Interviewer: The target is molybdopterin-guanine dinucleotide biosynthesis protein A from Alphaproteobacteria: MTHVTLGIVARRRETSNRWAPVSWAPCAVLPAAPETAPWTRLAAEGAEETWYVGSATLDLHPGETAHYRDNLGSGRPSVWVALRRNGERLEVASLSVDPYEGEALAGDEALILEALPMPAEVEALVAAFVAEFHVEREFYKRKRKPADPNALARRPPRVLGLDRDEEDGR

The starting design is a 75-residue minibinder: HPGMLEVRVPVDPALAEQVLFLFKERLKRGFPPGSWAARYRDREIIVKARTEEDLERMERIARELVEEWTERRRQ

Predicted structure:
């Protein structure tokens, strides 16, 4: 079981709705929790404020690696961040990189949910976790007939690209 | 990457996450997409830009944020 602690940032905007004068939404996932105290305003500009909500743990489960692989291969790897109200503050209710868990969270109207871009650091951690723990069920898998072996040999390797030389992060 | 200039700005690791986040937010508002890059490594924020003028402006922004958050931490 692997755990990683992430920092969660939310945006506050004033609205014209007298019955809901303020709206909140998660807006960023920080790849490590900052030292800054939870519920700290980081910036304010006009009708918009940016707040550090706090940290929360992302848990990775070996039994769900197929779902993590689906996320990583989706073209938009995401972290689902759910907030809940606690008095005048928000707190992090849930974090997940499992898209099926994210879909289930969307059904809870008490939560403020967003799918946010997965930071590159988190993407690397999830990919390594999948590589370490994912087990294909070879015995029950129905293979398509092998295509021409030469055609398979000519397939380019799949590249799990970090966009740049971020791995040069020496 | 080719033709980009670089500067490195020291930052206490304890401040790095919020400073880098805020720095990138400022750069997104003030400079064209694709004209800069920023990351944290080895106690430094590393900034790349296409012109020396932009790099100097970005460096000033980064140093101001580092100073602001260093002062807030002392509180």
């Amino acid at each position: 079981m692997t755990h990683v602690t992430l920092g969660i940032v939310a945006r506050r905007r004033e609205t014209s709705n007298r019955w809901a004068p303020v709206s909140w939404a998660p807006c960023a996932v920080l790849p490590a929790a900052p030292e800054t105290a939870p519920w700290t305003r980081l910036a304010a500009e006009g009708a918009e404020e940016t707040w550090y909500v706090g940290s929360a743990t992302l848990d990775l489960h070996p039994g769900e690696t197929a779902h993590y692989r689906d996320n990583l291969g989706s073209g938009r790897p995401s972290v689902w961040v759910a907030l809940r109200r606690n008095g005048e503050r928000l707190e992090v209710a849930s974090l997940s990189v499992d898209p099926y868990e994210g879909e289930a969270l969307a059904g809870d109207e008490a939560l403020i949910l967003e799918a946010l871009p997965m930071p590159a650091e988190v993407e690397a951690l999830v990919a390594a976790f999948v590589a370490e723990f994912h087990v294909e069920r070879e015995f029950y898998k129905r293979k398509r007939k092998p295509a021409d072996p030469n055609a398979l040999a000519r397939r380019p390797p799949r590249v799990l690209g970090l966009d740049r030389d971020e791995e040069d992060g020496r | 990457h080719p033709g980009m200039l670089e500067v490195r700005v020291p930052v206490d690791p304890a401040l790095a996450e919020q400073v880098l986040f805020l720095f990138k937010e400022r750069l997104k508002r003030g400079f064209p997409p694709g004209s800069w890059a920023a990351r944290y490594r080895d106690r430094e924020i590393i900034v790349k830009a296409r012109t020396e003028e932009d790099l100097e402006r970005m460096e000033r922004i980064a140093r101001e944020l580092v100073e602001e958050w260093t002062e807030r931490r002392r509180q």

Where does it sit?

Designer: On a largely nonpolar patch of target strands, including Val9, Ala28, Leu30, Leu42 and Thr50, and on the loop from Pro31 to Thr36. The target's Arg11, Glu35 and Glu45 add charges. The binder's first helix makes most of the contacts, joined by a loop and the second helix.

All structures and binding effects here are computed, not measured. Each trial is compared with the reference, the best design so far.

Interviewer: Does F21V enhance binding to the target?

Designer: No, it greatly reduces predicted binding. Phe21, on the binder's first helix, rests against target Val9, Ala28, Leu30, Leu42 and Thr50. Valine is probably too short to cover that patch, and the variant has no reliable placement.

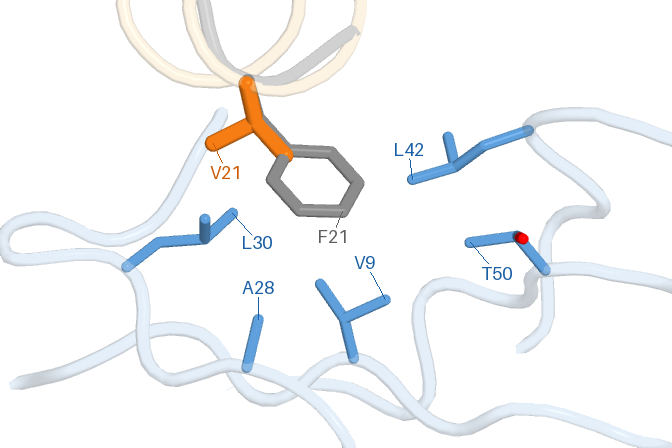
F21V overlaid on the reference pose, with the old side chain gray, the new one orange, and target Val9, Ala28, Leu30, Leu42 and Thr50 blue. Dashes in these pictures mark polar contacts in a single prediction; the text follows the consensus of the predictions, so the two can differ.

Interviewer: A14G/F21L: keep or toss, binding-wise?

Designer: Toss; modelled binding worsens sharply. The binder's loop residue Ala14 lies against target Glu35, and glycine removes its methyl group. Leucine keeps position 21 nonpolar but lacks the broad ring. No convincing complex emerges, and this trial alone cannot separate the edits.

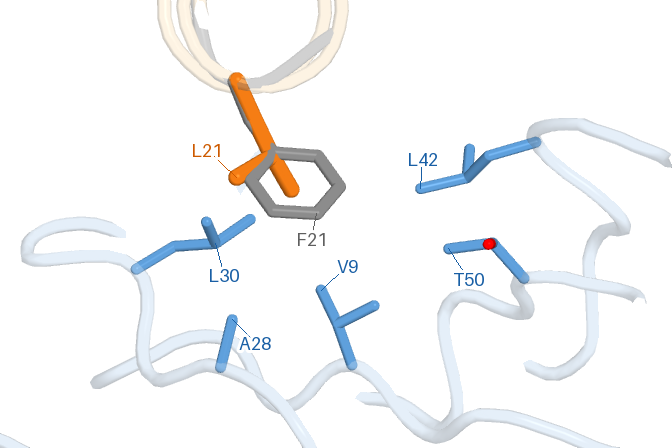
F21L overlaid on the reference pose, with target Val9, Ala28, Leu30, Leu42 and Thr50.

Interviewer: Should I expect R73A to boost binding?

Designer: No, expect little change. Arg73, on the binder's second helix, forms a salt bridge with target Glu35. Alanine loses it and the binder shifts without evident cost, so the bridge seems dispensable. The reference keeps Arg73.

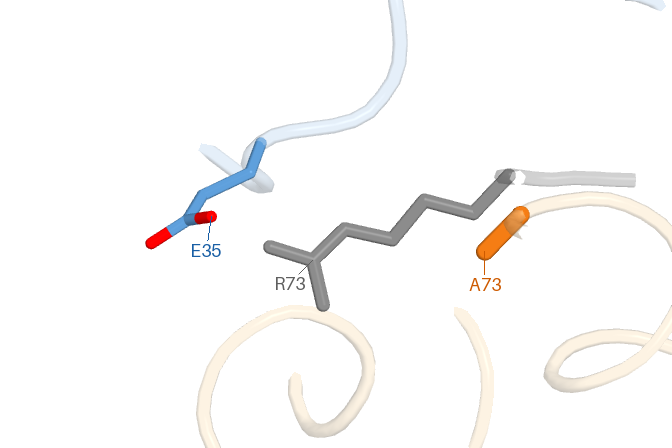
R73A beside target Glu35.

Interviewer: Does R39K/R72E enhance binding?

Designer: No, it is predicted to reduce binding. Binder position 39, on a strand, has no lasting contact either way. The binder's Arg72 grazes target Thr40 and Arg41 from the second helix, and glutamate loses that touch. Charge reversal may matter, but such faint contacts explain little.

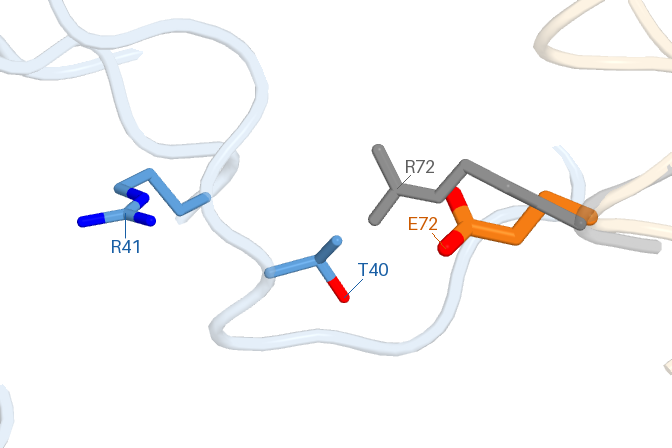
R72E with target Thr40 and Arg41.

Interviewer: R41T/W69L: keep or toss?

Designer: Toss; computed binding is far worse. The binder's Arg41, on a strand, has no regular target partner, while its second-helix Trp69 leans on target Leu42. The variant cannot be placed reliably. Losing the large ring is a plausible cause, though neither edit is isolated.

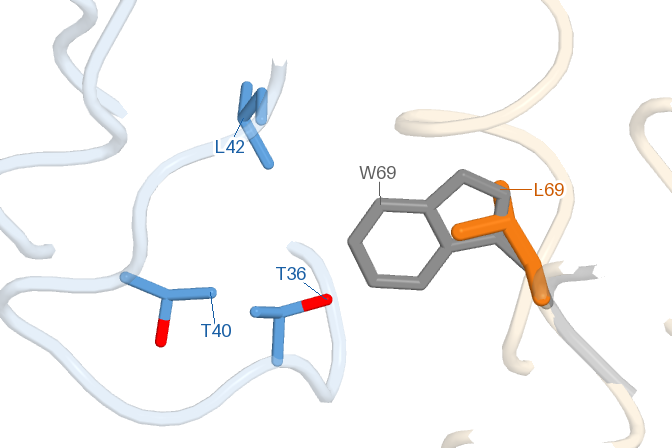
W69L overlaid on the reference pose, with target Thr36, Thr40 and Leu42.

Interviewer: Should I expect F21Q to boost binding?

Designer: No, expect a steep decline. Glutamine offers a polar amide to the mostly nonpolar patch under the binder's Phe21, and no dependable pose results. Together with valine's result, this suggests the site needs both bulk and hydrophobicity.

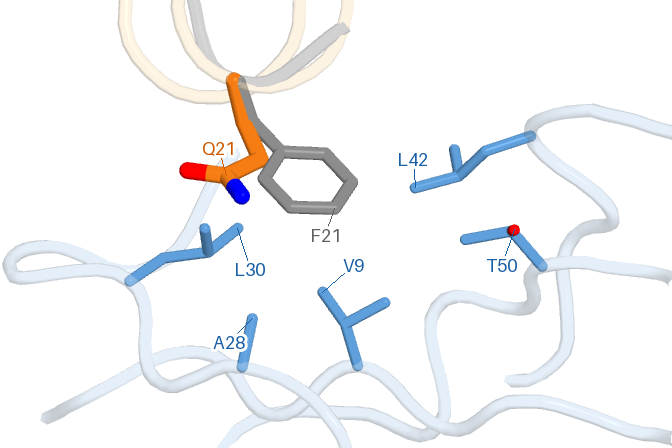
F21Q overlaid on the reference pose, with target Val9, Ala28, Leu30, Leu42 and Thr50.

Interviewer: Does A14G alone enhance binding?

Designer: Yes, it enhances predicted binding and becomes the reference. Where alanine presses against target Glu35, glycine only brushes it. Removing the methyl may ease crowding or free the loop's backbone. This also points to F21L as the likely problem in the earlier pair.

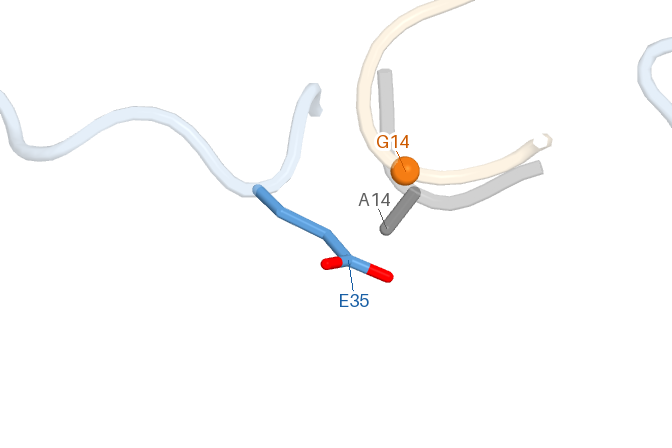
A14G beside target Glu35.

Interviewer: R41Y: keep or toss?

Designer: Either. Predicted binding is about the same, so the reference stands. Neither arginine nor tyrosine at this binder strand position engages the target consistently, which probably explains the tolerance.

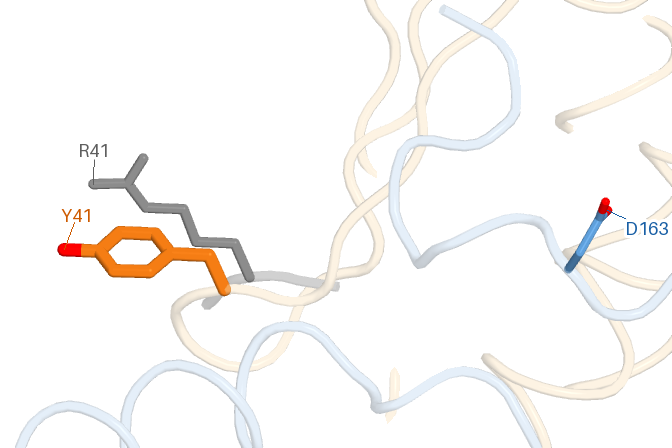
The binder's R41Y with target Asp163.

Interviewer: Should I expect R29Y/K48N to boost binding?

Designer: No, expect a large decline. Arg29, on the binder's first helix, sits near the target's positive Arg11 but forms salt bridges with its Glu45 and Glu48. The binder's Lys48, on a strand, has no stable contact. The variant's placement is uncertain, possibly because tyrosine cannot make those bridges, though K48N may contribute.

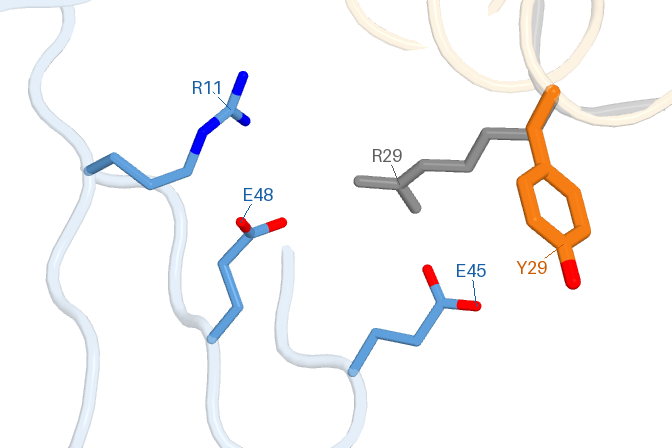
R29Y overlaid on the reference pose, with target Arg11, Glu45 and Glu48.

Interviewer: Does K24Y enhance binding?

Designer: No, it sharply reduces modelled binding. Lys24, on the binder's first helix, has no persistent target contact, yet tyrosine leaves no credible pose. The contacts don't explain this.

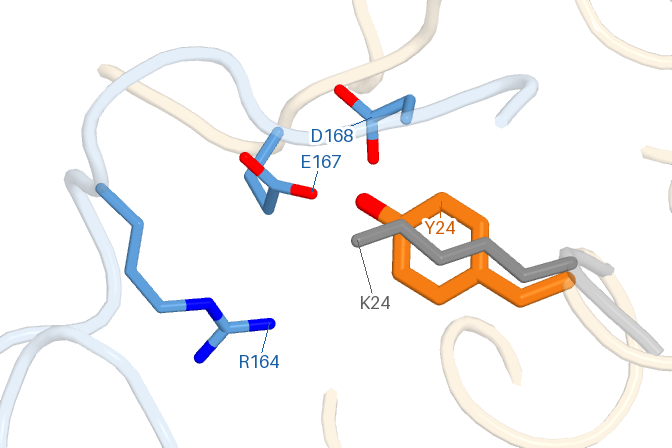
K24Y overlaid on the reference pose, with target Arg164, Glu167 and Asp168.

Interviewer: G14D: keep or toss?

Designer: Toss; predicted binding worsens greatly. The binder's Gly14 hardly meets target Glu35, whereas aspartate pushes a negative charge against it, and the binder moves. Repulsion and added bulk are likely causes, consistent with glycine also outdoing alanine.

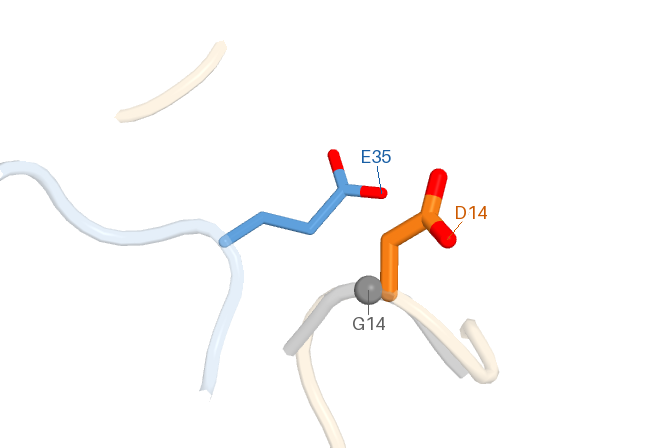
G14D beside target Glu35.

Interviewer: Should I expect D12N to boost binding?

Designer: Yes, a boost is predicted, and D12N joins A14G in the reference. The binder's loop residue Asp12 has no steady partner, while asparagine lightly touches target Glu35. Removing the negative charge may let the loops settle together: the pose changes, and binder Gly14 gains a backbone-to-backbone hydrogen bond with that glutamate.

The binder's Gln18 also gains contact with target Pro34. In exchange, binder Glu17 leaves target Ala32 and Pro34 and nears the target's like-charged Glu121, while binder Phe21 loses target Leu42.

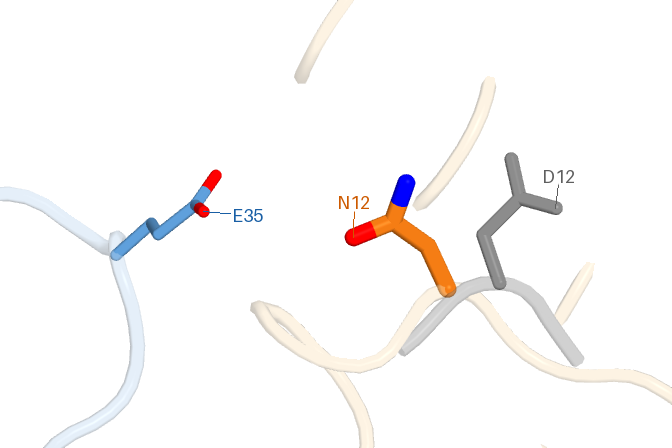
D12N beside target Glu35.

Interviewer: Does E25K/K48Q enhance binding?

Designer: No, it reduces computed binding. Glu25, on the binder's first helix, forms a salt bridge with target Arg11. Lysine pairs with target Glu48 instead, and the binder shifts. Binder position 48 has no stable contact before or after. The new bridge may be a poor substitute, but the edits are not tested separately.

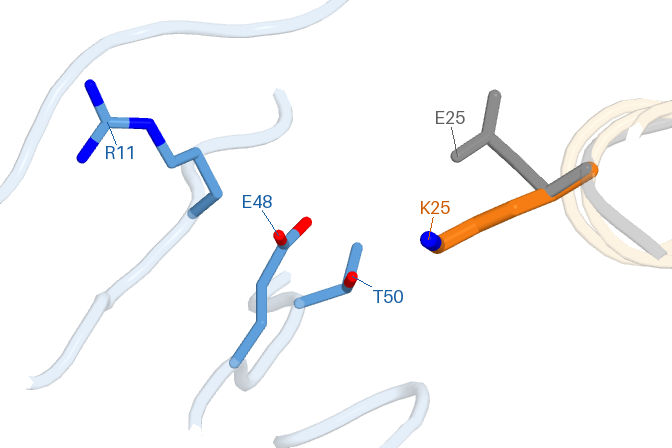
E25K with target Arg11, Glu48 and Thr50.

Interviewer: K24Y on the current reference: keep or toss?

Designer: Toss; predicted binding is again far worse. The binder's Lys24 now skims target Arg164 and Asp165, and tyrosine again gives no trustworthy placement. Those slight contacts hardly explain the loss, but it appears in both backgrounds.

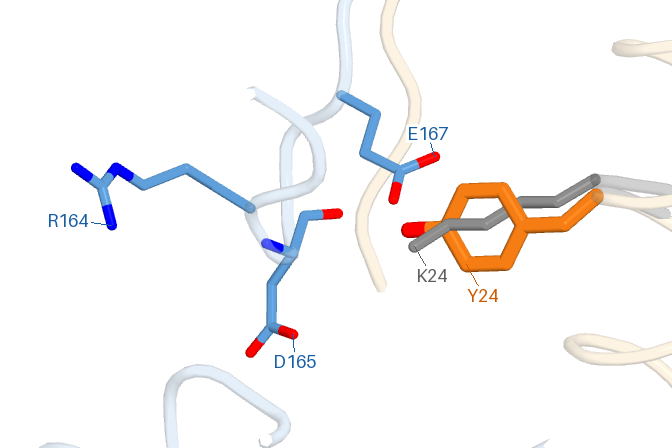
K24Y overlaid on the reference pose, with target Arg164, Asp165 and Glu167.

Interviewer: Should I expect Q18M/P33D to boost binding?

Designer: Yes, expect a boost, and both edits enter the reference. Gln18, on the binder's first helix, lies against target Pro34, Thr36 and Leu42, hydrogen-bonding to Thr36. In an adjusted pose, methionine gives up Thr36 but retains Pro34 and Leu42, nonpolar partners that may suit it better. Binder position 33, in a loop, has no lasting contact as proline or aspartate. Still, neither edit can take sole credit.

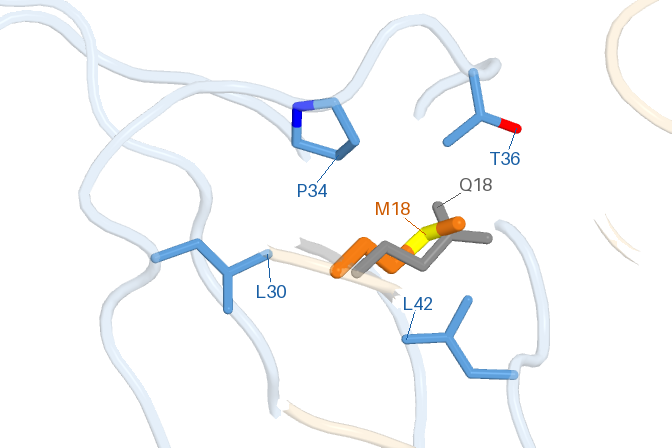
Q18M with target Leu30, Pro34, Thr36 and Leu42.

Interviewer: Which design is best overall?

Designer: The one carrying D12N/A14G/Q18M/P33D, predicted to bind far better than the start: HPGMLEVRVPVNPGLAEMVLFLFKERLKRGFPDGSWAARYRDREIIVKARTEEDLERMERIARELVEEWTERRRQ

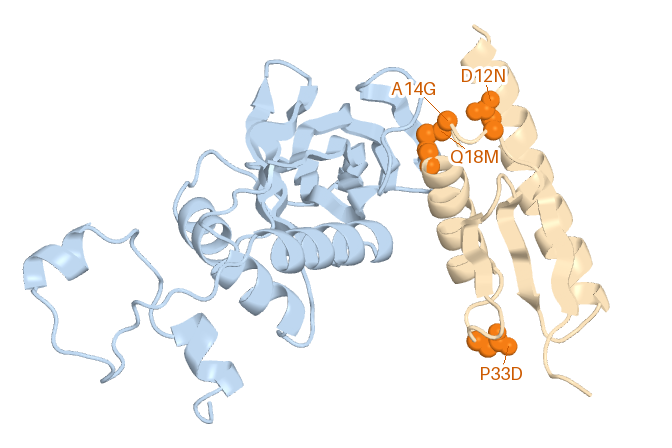
The whole final complex, with the target pale blue, the binder pale orange, and side chains that differ from the start as orange spheres.

Interviewer: What does this target want from a binder?

Designer: The predictions favor a nonpolar center, with the binder's Phe21 covering target Val9, Ala28, Leu30 and Thr50, and its Met18, Leu22 and Trp69 around target Leu42. Beside target Glu35, they favor a small, uncharged loop surface, with binder Asn12 and Gly14 apparently allowing a backbone hydrogen bond. They also favor keeping binder Glu25 opposite target Arg11 and binder Arg29 opposite target Glu45. The evidence for binder positions 18, 25, 29 and 69 comes from paired edits, and Leu22 is untested.

On the binder, they argue against a smaller or polar residue at 21, negative charge at 12 or 14, and tyrosine at 24. Alanine at 73 and tyrosine at 41 appear tolerated.